# Substitutions in a minibinder against a bacterial cytoplasmic protein

Our target is a bacterial cytoplasmic protein, or possibly one domain of it: MKKLVGTVTEEEKIEIQTLFERRNGLNELAKIVTIDNEALYEKLVKDLGETGRKFQNWWDCMANQYQWEKSENGSWEINFSTNEIYLVYEN

We start from this 66-residue minibinder: SKSEEIIILLKLILQYIINNKLSSEEMRDIRDFLRELRERYKDEHRSIAFMIEFIIDVLEEKLDEQ

The two are predicted to dock like this:
Amino acid sequence: MKKLVGTVTEEEKIEIQTLFERRNGLNELAKIVTIDNEALYEKLVKDLGETGRKFQNWWDCMANQYQWEKSENGSWEINFSTNEIYLVYEN
Amino acid sequence: SKSEEIIILLKLILQYIINNKLSSEEMRDIRDFLRELRERYKDEHRSIAFMIEFIIDVLEEKLDEQ
Repeated sequence: MKKLVGTVTEEEKIEIQTLFERRNGLNELAKIVTIDNEALYEKLVKDLGETGRKFQNWWDCMANQYQWEKSENGSWEINFSTNEIYLVYEN
Repeated sequence: SKSEEIIILLKLILQYIINNKLSSEEMRDIRDFLRELRERYKDEHRSIAFMIEFIIDVLEEKLDEQ
């Protein structure tokens, strides 16, 4: 189930989309980096960790600012074309 | 698609860098190529640009160790 609960500004969307795309790129590299190359592995994990913290902080800040409807069994999603925020939940 | 081919190429480049002892000249040549490639993707397919950026950082750290 998806329910429209809000929208964000273009600037806010650009910020989260940038973090989303950075995470995607780093995840592609993670498919080939093993713990055997400890220095490279640690570098990648650090960068993914920073990206993930910024990603979660964005969602926390936006939810606090906009007070979107929430559900215990649901999560929020964004449409990057329309800047719309959807609550996604199971029946 | 071209995006999938570039992603595969970047993975191969990173594997090459980590599995071989490259000279400073070889590392700088790869870095310069990657800097040009990054410019093509900085506005579109930004996940590719971020992959390139990470690989450049790896090369720069290795160059600093010399």

Nothing here is measured: every structure and every effect on binding is a model's prediction.

## Round 1: L14K

Once L14K is introduced, the binder is predicted to become far weaker. L14, on its first helix, rests against the target's I32, and with lysine there, no reliable complex emerges. The likely trouble is the cost of putting a charge against a greasy surface. The starting design remains the template, our best so far.

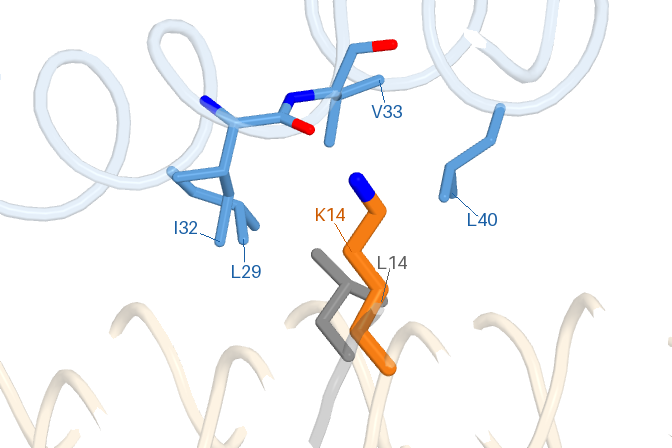
L14K beside target L29, I32, V33 and L40, with the old side chain gray, the new one orange and the target's residues blue. These views use one predicted model apiece and draw its polar contacts as dashes; the text goes by what most predictions agree on, which may be fewer bonds.

## Round 2: F50D

Scoring F50D suggests poorer binding. On the binder's third helix, F50 lies across target T18, E21 and R22. Aspartate forms a salt bridge with R22 but leaves the others, and the binder's R46 loses its hold on T18. A charge pair apparently cannot replace the ring's broad coverage, so we keep F50.

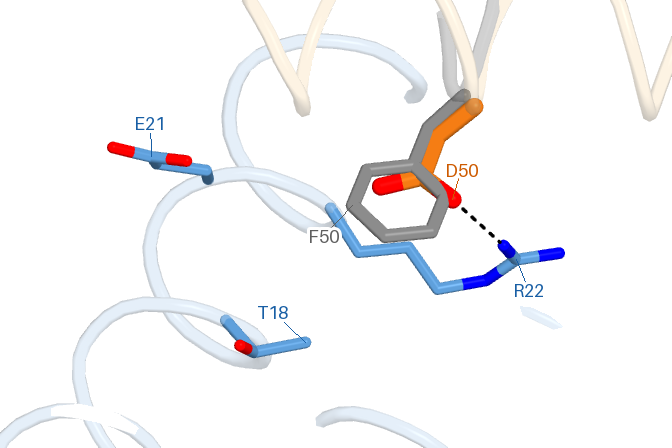
F50D with target T18, E21 and R22.

## Round 3: Q15I+R46E+F54I+E61D

Computed against the template, Q15I+R46E+F54I+E61D is strongly negative for binding. In the template, Q15 touches target I32, R46 hydrogen-bonds to target T18, and E61 pairs with target K43. F54 nestles among the target's L26, L29, L40, K43 and L44. The variant cannot be placed with confidence, and we drop it without knowing which substitution is responsible.

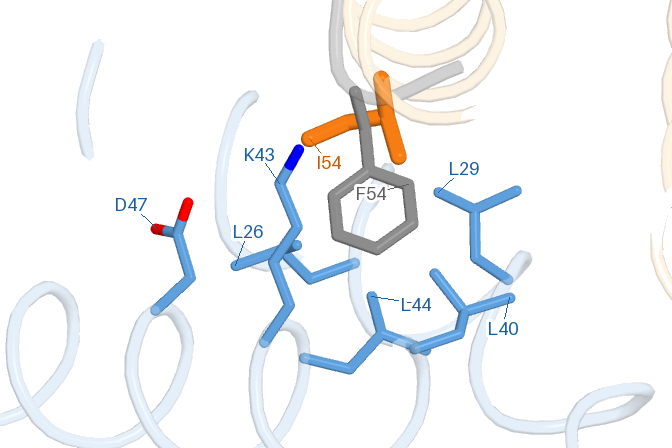
F54I among target L26, L29, L40, K43 and L44.

## Round 4: R35K+D57S

With R35K+D57S, the modelled complex seems more tightly bound. Binder position 35, on the second helix, makes no lasting target contact either way. D57 only grazes the target's K43, whereas serine hydrogen-bonds to it. That bond is a plausible explanation, although we never see either substitution alone. Both enter the template.

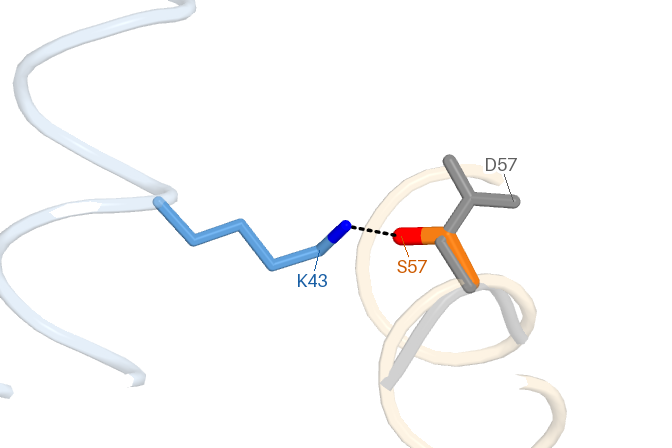
D57S beside target K43.

## Round 5: F54K

Carrying F54K, the binder forms a predicted interaction far weaker than the template's, with no dependable binding pose. Recall that F54 sits in a leucine-rich pocket on the target. Lysine would have to give up water to enter, and it lacks the ring's bulk. We keep F54.

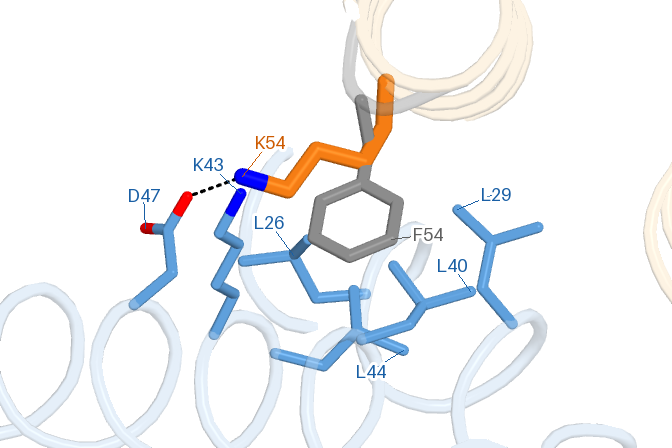
F54K among target L26, L29, L40, K43 and L44.

## Round 6: K11Q

The expected effect of K11Q on affinity is beneficial. The binder's K11 has a salt bridge with target E28, but also sits near the target's positive K31. Glutamine hydrogen-bonds to the E28 backbone and still touches target I32. Elsewhere, binder L14 and I55 gain contact with target L40 and L29, respectively. Relief from repulsion, along with closer packing, probably outweighs the lost bridge. Q11 joins the template.

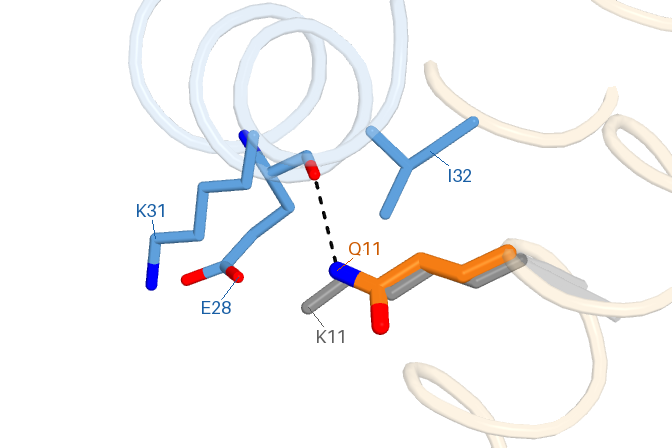
K11Q with target E28, K31 and I32.

## Round 7: E61D

Once E61D is introduced, we have a binder predicted to hold more tightly. The shorter acid keeps the salt bridge to target K43 but stops packing against it, while binder V58 gains contact with target L40. Perhaps the shorter reach lets this end of the helix settle better. We carry D61 forward.

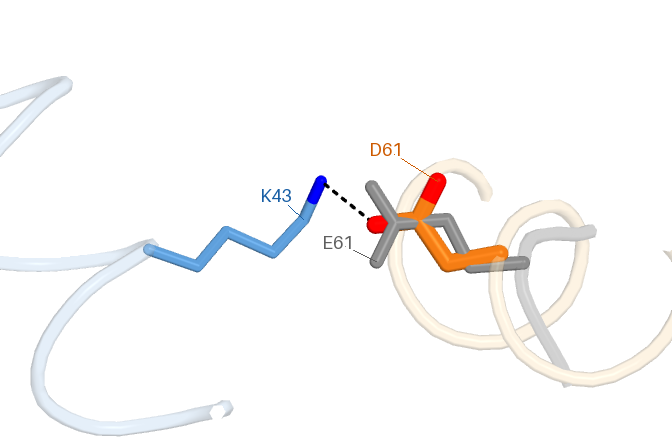
E61D beside target K43.

## Round 8: Q15N+R46I

Scoring Q15N+R46I points to poorer predicted binding. Asparagine, shorter than glutamine, scarcely reaches target I32. Isoleucine still touches target E21 but cannot make arginine's hydrogen bond to target T18. Either loss could matter, and a new contact from binder S47 to E21 does not seem to compensate. The template stands.

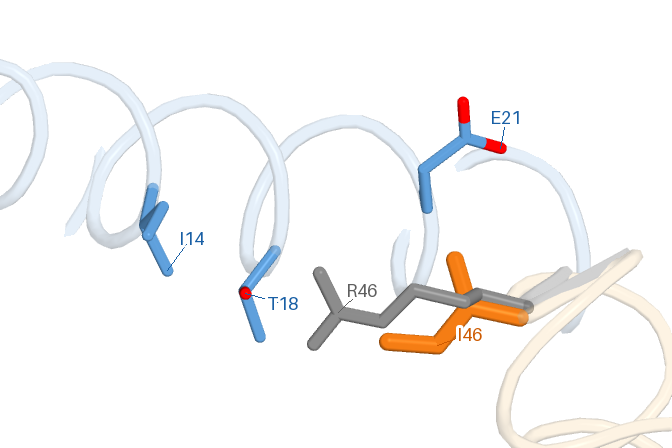
R46I with target I14, T18 and E21.

## Round 9: Q11K

Computed against the template, Q11K is negative for binding. This reverses round 6: the salt bridge to target E28 returns, the backbone hydrogen bond goes, and a positive charge again sits near target K31. It seems we must judge a salt bridge together with its neighbours. Q11 stays.

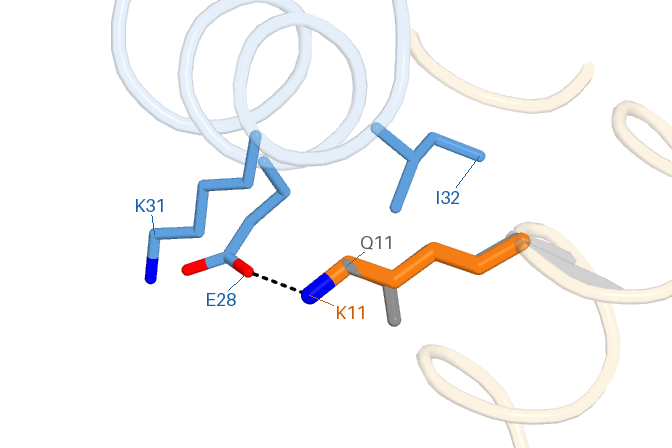
Q11K with target E28, K31 and I32.

## Round 10: Q15L+S47K+F50R+M51L

With Q15L+S47K+F50R+M51L, the predicted complex seems far more loosely bound. In the template, Q15 meets target I32, S47 meets target N24, and F50 and M51 cover the target from T18 to L29. The variant finds no trustworthy pose. Losing the ring may contribute, but we cannot separate these substitutions, and we keep none.

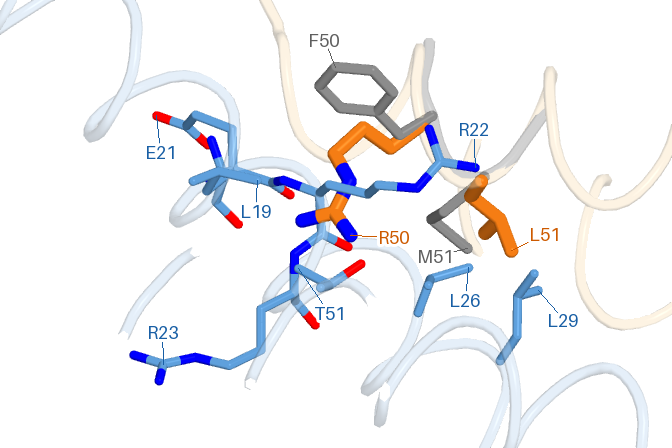
F50R+M51L, with the variant laid onto the earlier design's pose, near target E21, R22, L26 and L29.

## Round 11: K2P+R40Y+D43N+R46Q

Carrying K2P+R40Y+D43N+R46Q, the binder forms a stronger predicted interaction than the template does. Of these positions, only 46 steadily touches the target. Glutamine preserves the hydrogen bond to target T18 and the contact with target E21, which binder S47 now touches too. So that bond needs no positive charge, though the contacts do not tell us which substitution brings the gain. All four enter the template.

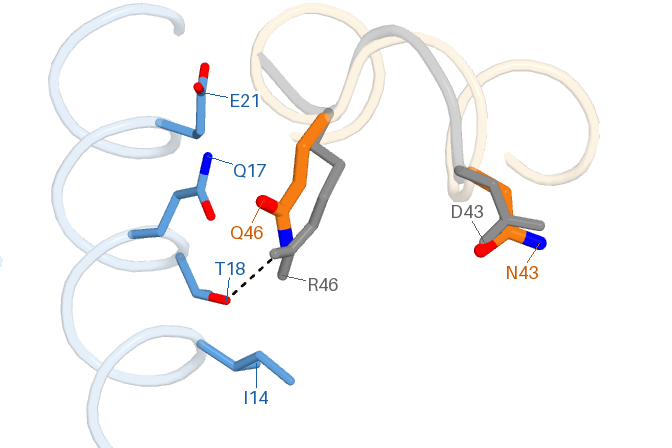
R46Q+D43N with target I14, Q17, T18 and E21.

## Round 12: E53D

The expected effect of E53D on affinity is detrimental. The binder's E53 forms a salt bridge with target R22, while aspartate makes no stable target contact. The same shortening helps at position 61, where the bridge survives, but here it apparently leaves the charge out of reach. We keep E53.

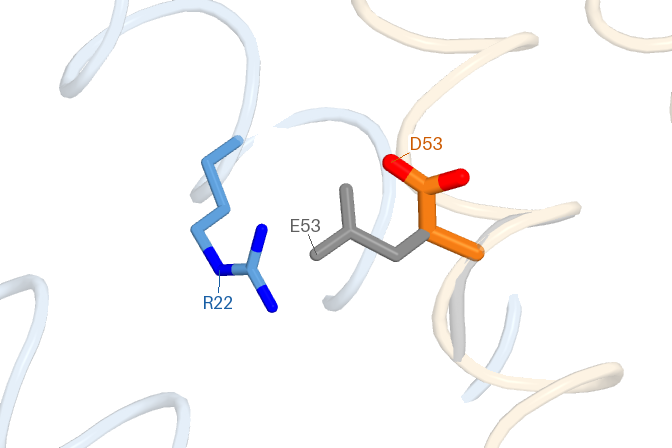
E53D beside target R22.

## Round 13: Q15L+Q46T

Once Q15L+Q46T is introduced, the binder is predicted to become much weaker. Leucine still meets target I32, and binder I18 gains contact with target N37. Threonine touches target E21 but misses the hydrogen bond to target T18, probably because it is too short. This echoes round 8, although position 15 changes both times and may share the blame. We keep neither substitution.

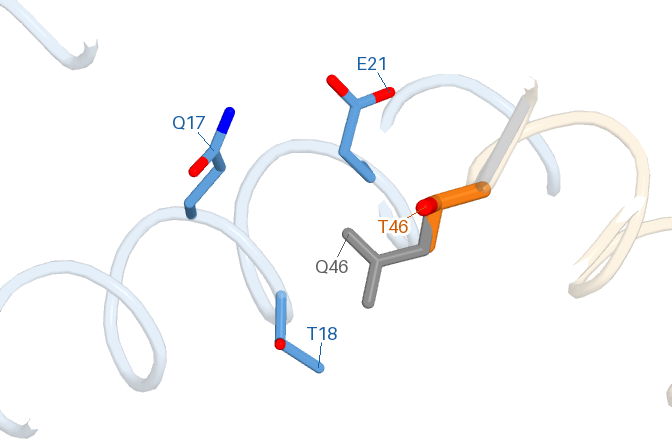
Q46T with target Q17, T18 and E21.

## Round 14: Q11K+Q46R

Scoring Q11K+Q46R gives a prediction of poorer binding. Arginine keeps the hydrogen bond to target T18. Lysine again pairs with target E28 close to K31, while binder I7 and L14 lose contact with target E28 and L29, respectively. Round 9 makes lysine the likelier culprit. Both glutamines stay.

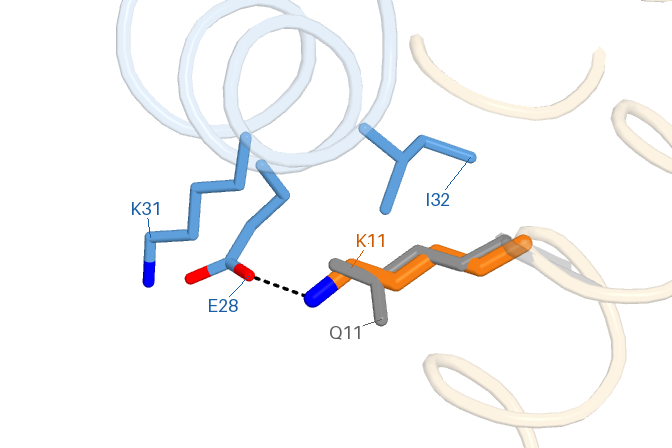
Q11K beside target E28, K31 and I32.

## Round 15: E65A

Computed against the template, E65A is essentially flat for binding. Neither side chain keeps contact with the target from this spot near the binder's end, which presumably explains the indifference. The template retains E65.

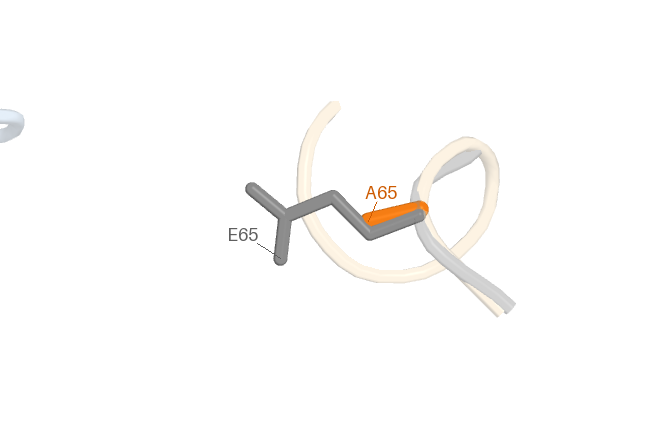
E65A, with no target residue close enough to draw.

## Round 16: S47E+I55R

With S47E+I55R, the modelled complex seems much looser, and its arrangement becomes uncertain. In the template, S47 touches target E21 and I55 touches target L29. Glutamate would put acid against acid, and arginine would put charge against leucine. Either mismatch could be enough, and the template is unchanged.

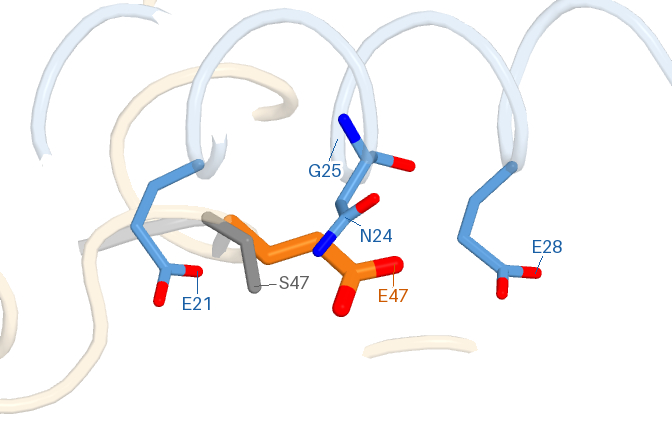
S47E, with the variant laid onto the earlier design's pose, near target E21, N24, G25 and E28.

## Round 17: F54V

Carrying F54V, the binder forms a computed interaction far weaker than the template's. Valine reaches only the target's L29, giving up L26, L40, K43 and L44. Set beside round 5, this suggests that the pocket needs size as well as a nonpolar surface. F54 stays.

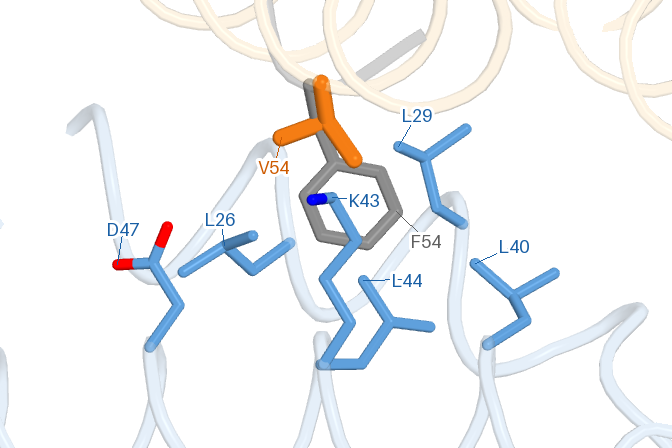
F54V among target L26, L29, L40, K43 and L44.

## Round 18: M51Y

The expected effect of M51Y on affinity is severely detrimental. Flexible methionine lies over target G25, E28 and L29. Tyrosine loses G25, and the binder's first helix suffers too: I7 leaves E28, Q11 loses its backbone hydrogen bond, and L14 leaves L29. The rigid ring may wedge the surfaces apart. We keep M51.

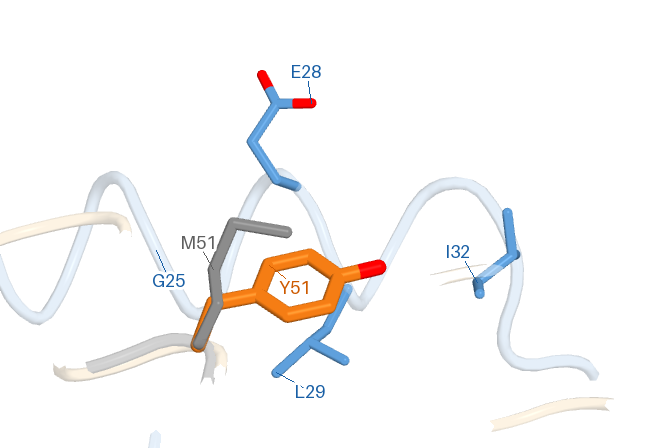
M51Y with target G25, E28, L29 and I32.

## Round 19: E5A+F50D

Once E5A+F50D is introduced, predicted binding becomes far weaker. Binder position 5 has no steady partner on the target. D50 again trades broad packing for a salt bridge with target R22, and binder Q46 loses its bond to target T18. Binder S47 switches from packing against target E21 to hydrogen-bonding with it. Round 2 implicates F50D, though the larger loss here could reflect E5A or the changed template. Neither is kept.

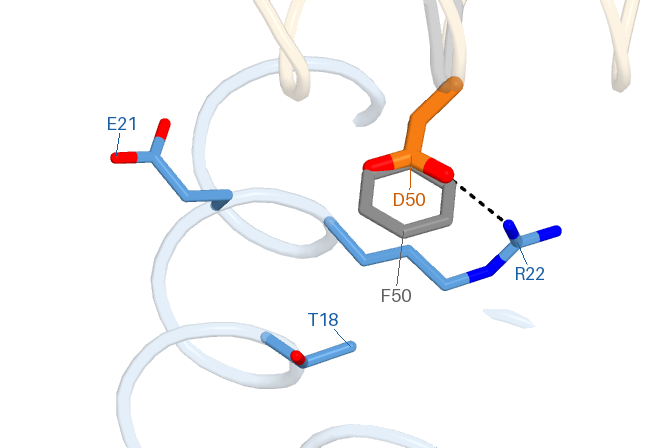
F50D beside target T18, E21 and R22.

## K2P+K11Q+R35K+R40Y+D43N+R46Q+D57S+E61D

The best design overall is the template from round 11. It has a confidently modelled interface and is predicted to bind far better than the start: SPSEEIIILLQLILQYIINNKLSSEEMRDIRDFLKELREYYKNEHQSIAFMIEFIISVLEDKLDEQ

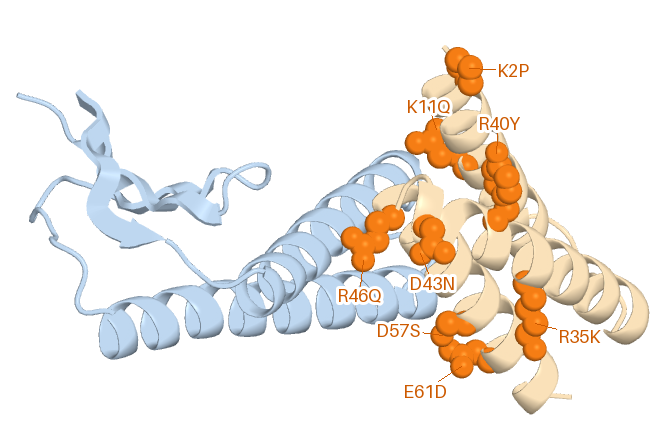
The whole final complex, target pale blue and binder pale orange, with side chains that differ from the start as orange spheres.

So what does this target want? The predictions favor a nonpolar core on the binder's third helix: a broad ring at 50, flexible methionine at 51, and bulky phenylalanine at 54 to fill the leucine-rich pocket. I55 and V58 extend that surface, as do I7, L14 and I18 on the first helix.

Around the core, they favor polar side chains of suitable reach. Binder Q11 bonds to the backbone of target E28, and Q15 rests on target I32. Glutamine or arginine at 46 reaches target T18, glutamate at 53 reaches target R22, and the shorter S57 and D61 engage target K43.

They argue against charges in the core, a small residue at 54, tyrosine at 51, and lysine at 11 beside the target's K31. Above all, they disfavor gaining a salt bridge at the price of good packing.